User: A tryptophan sits on a helix in the binding site of this target, a bacterial YCII-related domain-containing protein. I have an 85-residue minibinder designed against it.

Target: MARAQLLQFIYTLEPVRPEVVTDPNVWTEKDEQTFQRHWAYLSKATEEGIVILAGRAQDGQGPAICVFEAKSEAEARTFMESDPFVAEGFARARLHPFRVALQRKQKI

Starting binder: DELAELLRRFEELAKLVEKTDDEDFKFNLERMRKHIRRLAAKLEAAEKSGSGSKKAQKAREKLISILKSYIEQLETFLKSEEENQ

Here is the predicted structure of the unmutated complex.
């Protein structure tokens, strides 16, 4: 009996240029295009159920994170590295094995 | 006119975002406005140089595409705000 069991991972994102977090005037057209692709990438993955949640600390200091599922660490690393923020050099990423230990019931 | 409708819709959503306490969305909104202003200025310049030119058409299409993406992002954020209230 083989049951596909997905593992859970988190990656964090840290901008290569920290000023992009605090100053909207430093964003170039290239930065905006990278953000567009990044948003599309995570939006689609969330819609497909691969991403469990994605978010960003709102204090200017804490992390941006993506919690997601993959079959293996190798697949998880490919997913993280395919994020346009990472692939196009806008942000550095760190991948960790993760466990969603508690999750509230969905409210309507 | 599609562009005019998209600009109106963007500003409607922007006003709703400005009423929230979410500083991250307000930062994103400021970034979006600056980007839209740059693209609108490029479209205006292209139209003055040759109304109906391929350059003006491409500038218009890019602005429309960007506005559609930003509207989607603002709508997603605002729906998330309502669900978390």
């Amino acid at each position: 009996m083989a049951r596909a069991q997905l593992l859970q991972f988190i990656y964090t994102l840290e901008p290569v240029r920290p000023e992009v977090v605090t100053d909207p005037n430093v964003w170039t057209e290239k930065d905006e295009q990278t953000f567009q692709r990044h948003w599309a990438y995570l939006s689609k993955a969330t819609e497909e159920g691969i991403v469990i949640l994605a978010g960003r600390a709102q204090d200017g200091q804490g992390p941006a994170i993506c919690v997601f599922e993959a079959k293996s660490e190798a697949e998880a690393r490919t997913f993280m590295e395919s994020d346009p923020f990472v692939a196009e050099g806008f942000a550095r990423a760190r991948l960790h094995p993760f466990r969603v230990a508690l999750q509230r019931k969905q409210k309507i | 006119d599609e562009l005019a409708e998209l600009l109106r819709r963007f500003e409607e959503l922007a006003k709703l975002v400005e009423k929230t306490d979410d500083e991250d969305f307000k930062f994103n909104l400021e970034r979006m406005r600056k980007h839209i202003r740059r693209l609108a200025a490029k479209l205006e310049a292209a139209e003055k140089s040759g109304s109906g030119s391929k350059k003006a058409q491409k500038a218009r299409e890019k602005l429309i595409s960007i506005l559609k993406s930003y509207i989607e992002q603002l709508e997603t954020f605002l729906k998330s705000e309502e669900e978390n209230q």

How does the binder sit there?

Model: Its second helix lies against the target's Val21 to Pro24 stretch, and its third runs past the target's Glu29, Gln36 and that tryptophan, Trp39. These structures and all effects on binding are computed estimates, plausible but unmeasured.

User: Taking this as the baseline, what about arginine in place of Asp22, a loop residue hydrogen-bonded to the target's Gln58?

Model: Computed binding is essentially unchanged, so the baseline stays. Arginine only grazes Gln58, while the binder's Gln73 picks up the target's Phe35. The lost bond may be minor, or offset.

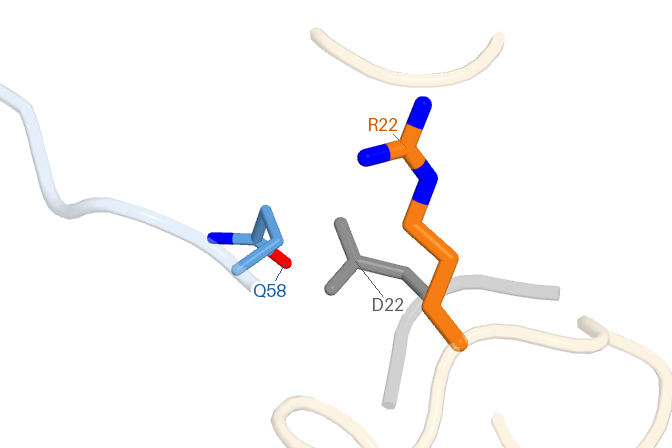
Arginine in place of Asp22 near Gln58, with the old side chain gray, the new one orange and target residues blue. Only one of the repeated predictions is pictured each time, with dashes for its possible hydrogen bonds; some don't hold up in repeat predictions, and the text doesn't count them.

User: Next come methionine in place of Phe27, asparagine in place of His35, leucine in place of Arg38 and lysine in place of Ser69. On the target, Phe27 covers Val21 to Pro24, His35 bonds to Glu29, Ser69 bonds to Gln36, and Arg38 makes only glancing contact.

Model: The calculation disfavors this variant and cannot place it reliably. Disturbing several contacts at once may be responsible, but no single replacement can be blamed.

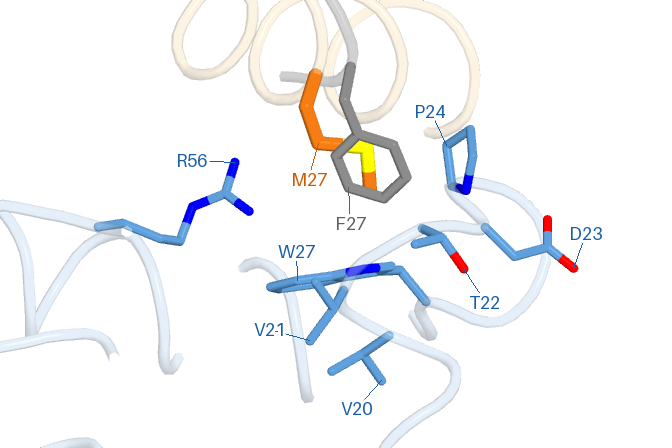
Methionine in place of Phe27, with the target's Val20 to Pro24, Trp27 and Arg56.

User: And valine in place of Tyr70, which hydrogen-bonds to the target's Glu32?

Model: The modelled interaction holds about level, and the baseline stands. Valine just brushes the target's Gln36. The binder's His35 loses its bond to the target's Glu29, but its Lys42 pairs with that glutamate, suggesting that polar contacts can be traded here.

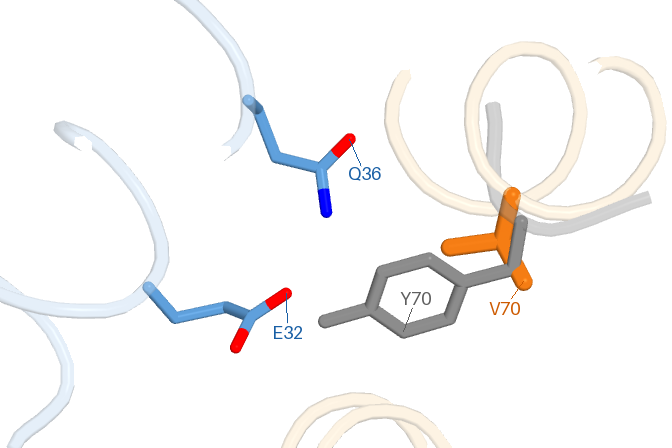
Valine in place of Tyr70, with the target's Glu32 and Gln36.

User: What about tryptophan in place of Asp24, which forms a salt bridge with the target's Arg56 and rests against Gln58?

Model: Computed binding goes up, making this the baseline. The ring lies against the target's Val21, Arg56 and Gln58. Broad aromatic packing, possibly with a cation–pi attraction to the arginine, seems to outweigh the salt bridge in this setting.

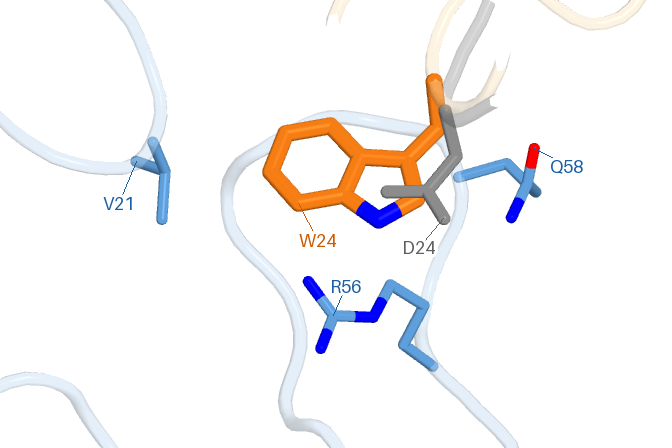
Tryptophan in place of Asp24, with the target's Val21, Arg56 and Gln58.

User: Now asparagine in place of Asp22 and histidine in place of Ile66? Asp22 currently skims the target's Gln58, and Ile66 leans on its Gln36.

Model: The modelled interaction gets much stronger, and both replacements join the baseline. Asn22 hydrogen-bonds to Gln58, His66 reaches the target's Glu32, Gln33 and Gln36, and the binder's Ser65 also bonds to Gln36. Histidine plausibly suits this polar patch better than isoleucine, though the credit cannot be divided between the replacements.

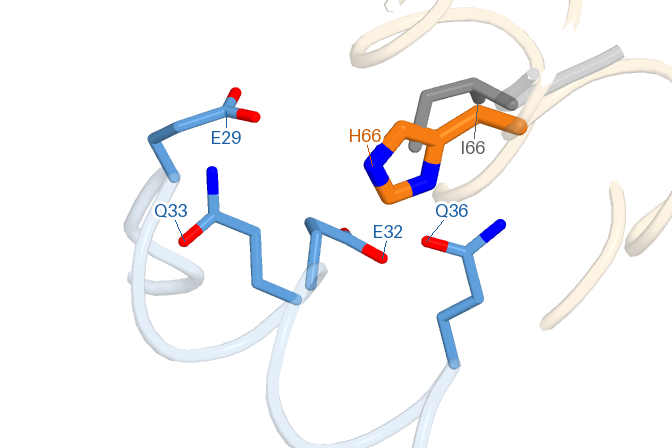
Histidine in place of Ile66, with the target's Glu29, Glu32, Gln33 and Gln36.

User: How about phenylalanine in place of Lys62, the salt-bridge partner of the target's Glu29?

Model: That is expected to hurt. The ring touches the target's Glu29 and Gln33 but offers no complementary charge, and the binder's His66 loses the target's Glu32 and Gln33. Lysine probably both pairs with the acid and steadies this end of the third helix.

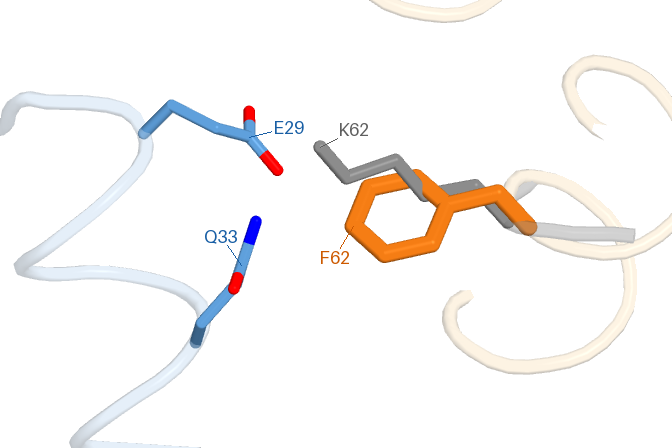
Phenylalanine in place of Lys62, with the target's Glu29 and Gln33.

User: Suppose phenylalanine in place of Lys62 comes with valine in place of Gln73, which rests on the target's Phe35 and Trp39?

Model: Computed binding goes down here too. Valine keeps both aromatic contacts, while Phe62 touches only the target's Gln33. The missing salt bridge could account for the drop, so this says little against valine.

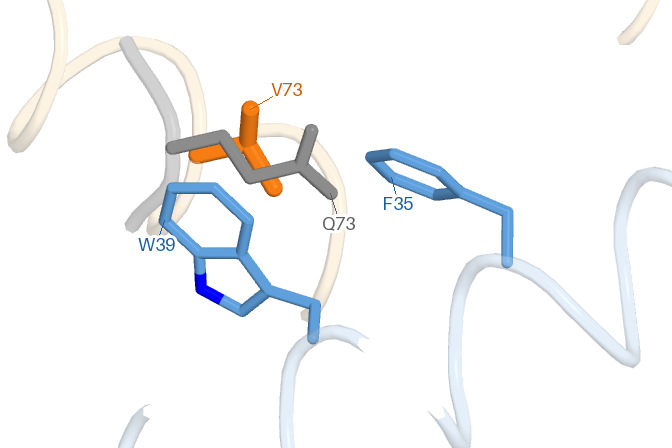
Valine in place of Gln73, with the target's Phe35 and Trp39.

User: Or phenylalanine in place of Lys62 with aspartate in place of Trp24? That tryptophan now covers the target's Val21, Arg56, Gln58 and Gly60.

Model: The modelled interaction gets much weaker. Aspartate recovers the Arg56 salt bridge and bonds to Gln58, but leaves Val21 and Gly60. Since the drop exceeds that with Phe62 alone, the tryptophan's packing appears valuable in this baseline.

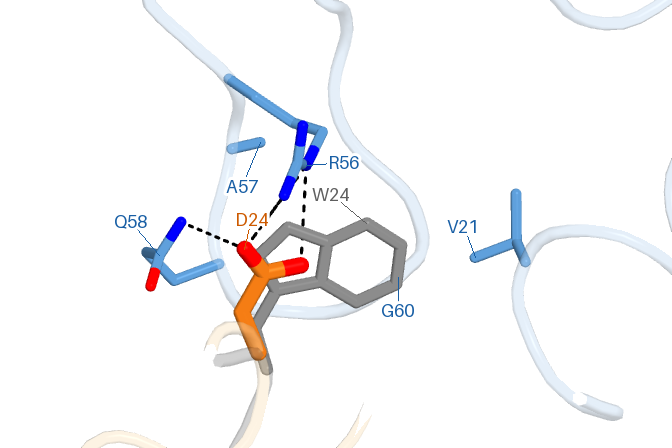
Aspartate in place of Trp24, with the target's Val21, Arg56, Ala57, Gln58 and Gly60.

User: What about alanine in place of Phe25 and methionine in place of His35? Phe25 has no lasting target contact, while His35 touches the target's Glu29 and Glu32, hydrogen-bonding to the former.

Model: The pair is disfavored by the calculation. Methionine touches both glutamates without the hydrogen bond, and Ala25 stays clear of the target. The lost bond may matter, or the smaller side chain may loosen the binder's own packing.

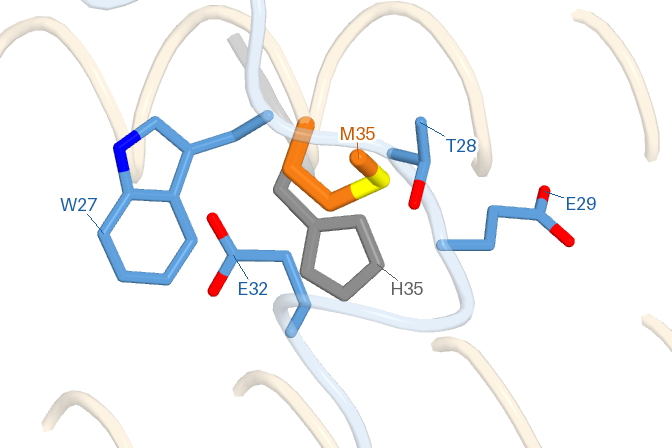
Methionine in place of His35, with the target's Trp27, Thr28, Glu29 and Glu32.

User: Consider valine in place of Asn22, leucine in place of Phe27, tyrosine in place of Arg38 and lysine in place of Gln73. On the target, Asn22 bonds to Gln58, Phe27 covers Val21 to Pro24, Arg38 grazes Trp27, Thr28 and Glu32, and Gln73 meets Phe35 and Trp39.

Model: Computed binding goes down sharply, and no dependable arrangement emerges. The earlier variant that could not be placed also lacked Phe27 and Arg38, which hints at their importance without isolating either.

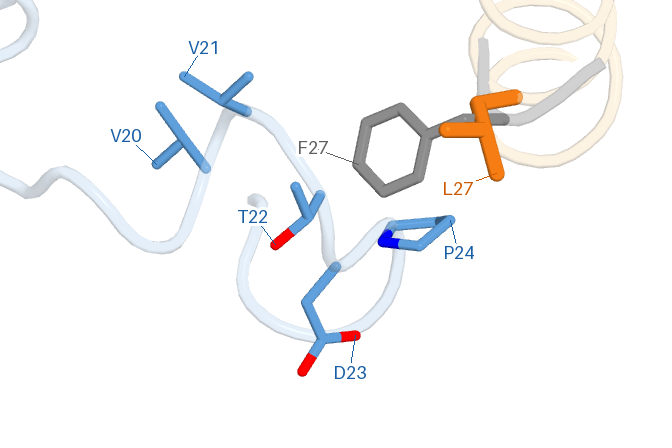
Leucine in place of Phe27, with the target's Val20 to Pro24.

User: And lysine in place of Leu16, aspartate in place of Trp24, isoleucine in place of His66 and leucine in place of Glu81? Leu16 and Glu81 lack steady target contacts, Trp24 covers the target's Arg56 region, and His66 meets its Glu32, Gln33 and Gln36.

Model: This is expected to hurt a great deal. Asp24 pairs with Arg56, but Ile66 reaches only Gln36, and the binder's Ser65 stops bonding to that glutamine. Undoing replacements from two favored variants probably explains much of it, though Lys16 and Leu81, still away from the target, could affect the fold.

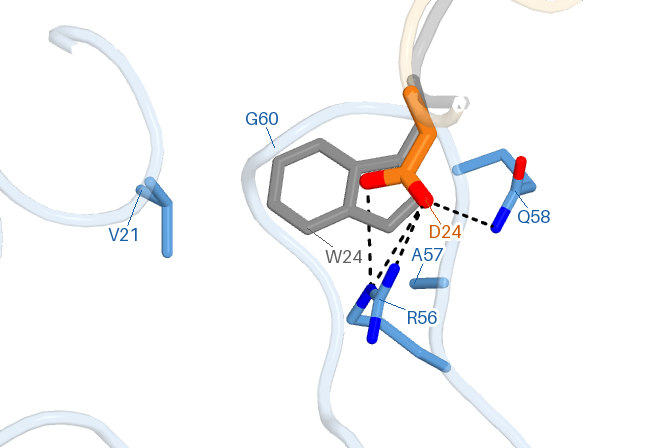
Aspartate in place of Trp24, with the target's Val21, Arg56, Ala57, Gln58 and Gly60.

User: What about tyrosine in place of Phe27, over the target's Val21 to Pro24, and tyrosine in place of His35, which bonds to its Glu29?

Model: The modelled interaction gets weaker. Tyr27 keeps the packing and adds hydrogen bonds to the target's Trp27 and Val20 backbone, while Tyr35 touches the target's Glu29 and Glu32 without bonding. Losing the histidine's bond, as with methionine, may contribute, or burying the Tyr27 hydroxyl may cost more than it returns.

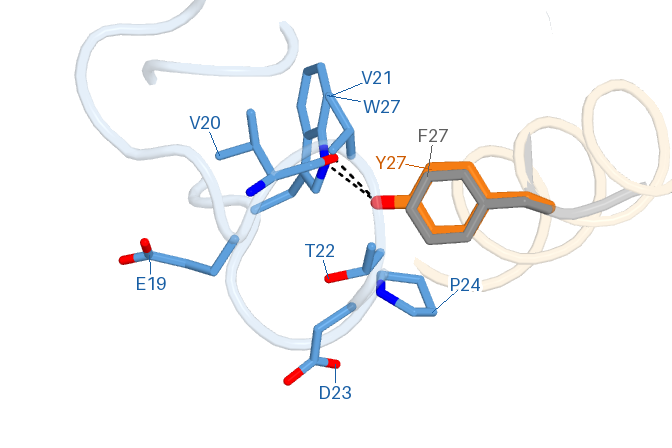
Tyrosine in place of Phe27, with the target's Glu19 to Pro24 and Trp27.

User: Take aspartate in place of Trp24, arginine in place of Lys34, asparagine in place of Tyr70 and valine in place of Gln73. On the target, Trp24 covers the Arg56 region, Lys34 meets Pro24 and Asn25, Tyr70 bonds to Glu32, and Gln73 touches Phe35 and Trp39.

Model: The calculation favors this variant, and it becomes the baseline. Asp24 pairs with Arg56, Arg34 keeps a hydrogen bond to Asn25, Asn70 bonds to Gln36, and Val73 holds both aromatics. The binder's Phe25 and Asn28 now reach the target's Trp39 and Phe35 respectively, and its Glu23 gains a backbone hydrogen bond with the target's Gln58. Smaller side chains may let the second helix settle closer, making up for the tryptophan, but no replacement earns the credit alone.

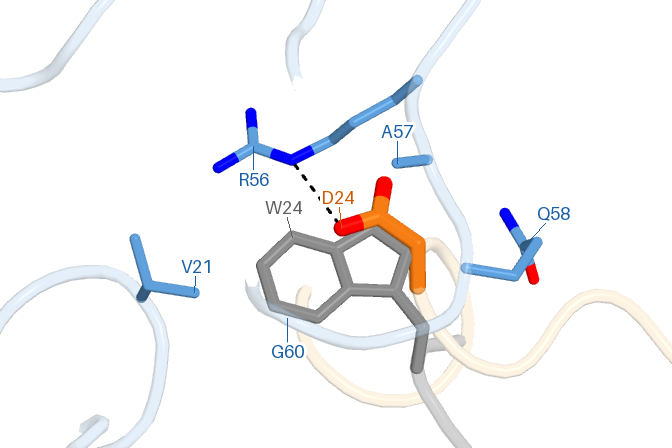
Aspartate in place of Trp24, with the target's Val21, Arg56, Ala57, Gln58 and Gly60.

User: From there, what about lysine in place of Glu23, which has that bond with the target's Gln58, and phenylalanine in place of Lys62, still paired with the target's Glu29?

Model: Computed binding goes down. Lys23 has no steady contact, Phe62 touches the target's Glu29 and Gln33, and the binder's Phe25 leaves the target's Trp39. The lost salt bridge is again a likely cause, with the share due to Lys23 unclear.

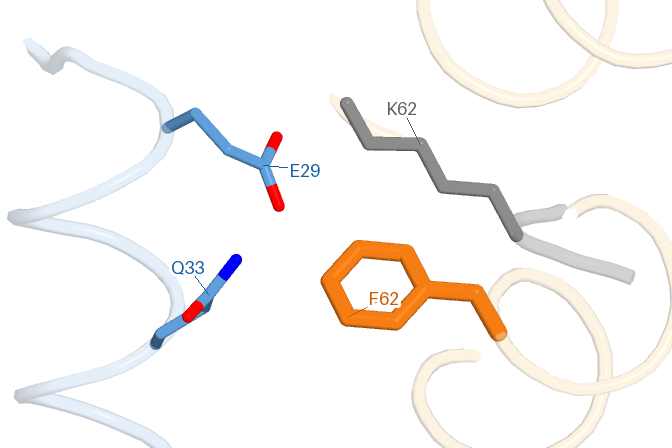
Phenylalanine in place of Lys62, with the target's Glu29 and Gln33.

User: And aspartate in place of Glu72 with leucine in place of Glu83? Neither glutamate consistently touches the target.

Model: These are expected to hurt. Neither new residue makes steady contact, although the binder's Thr76 loses its hydrogen bond to the target's Trp39. The contacts do not really explain the result.

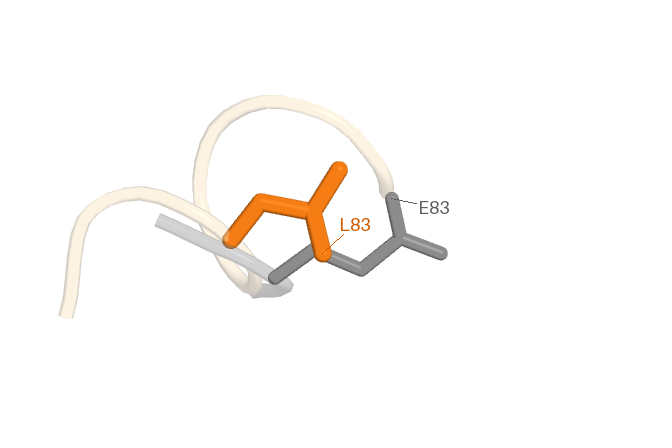
Leucine in place of Glu83, with no target residue near enough to draw.

User: What about tyrosine in place of Glu23, histidine in place of Phe27, leucine in place of Met32 and glutamine in place of Phe77? On the target, Glu23 bonds to Gln58, Phe27 covers Val21 to Pro24, Met32 grazes Phe35, and Phe77 rests on Trp39.

Model: The modelled interaction gets far weaker. Tyr23 keeps the Gln58 bond, Gln77 still meets Trp39, and Leu32 makes only faint contact. His27 bonds to the Val21 backbone but packs only against Thr22, and the binder's Phe25 and Asn28 lose their aromatic partners. Reduced nonpolar packing is a plausible cause, though several replacements could contribute.

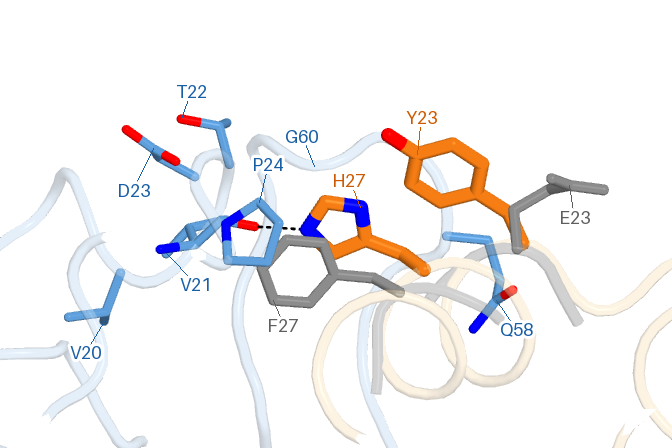
Histidine in place of Phe27 and tyrosine in place of Glu23, with the target's Val20 to Pro24, Gln58 and Gly60.

User: Which design comes out best, and what does this target want?

Model: The best carries Asn22, Arg34, His66, Asn70 and Val73, with the original Asp24 restored. Its predicted binding is far stronger than the start's, and its interface is modelled with confidence.

Final binder: DELAELLRRFEELAKLVEKTDNEDFKFNLERMRRHIRRLAAKLEAAEKSGSGSKKAQKAREKLISHLKSNIEVLETFLKSEEENQ

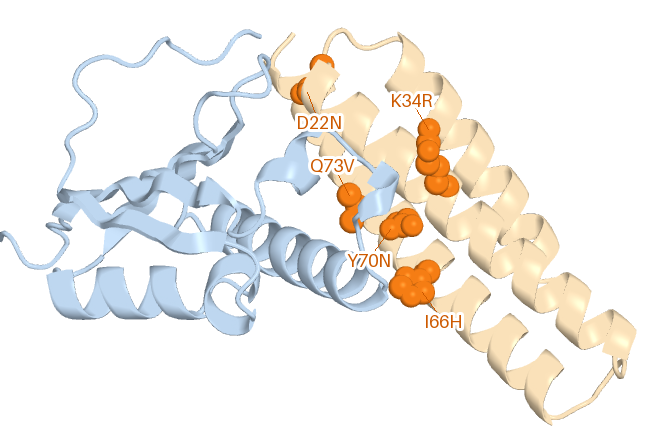
The final complex, with the target pale blue, the binder pale orange and side chains that differ from the start as orange spheres.

Model: The predictions favor nonpolar packing at two places: the binder's Phe27 over the target's Val21 to Pro24, and its Phe25, Val73 and Phe77 around the target's Trp39. The rest is largely polar. On the binder, Lys62 and Arg31 supply positive charge for the target's Glu29 and Glu32, while His35, His66 and Asn70 hydrogen-bond to the target's Glu29 or Gln36. The target's Gln58 takes a bond from the binder's Asn22, and its Arg56 accepts either tryptophan or aspartate at binder position 24, depending on the other replacements.

The clearest thing to avoid is phenylalanine in place of Lys62. Every variant replacing the binder's Phe27 or His35 is also disfavored, though always with other replacements present, so the predictions support keeping both.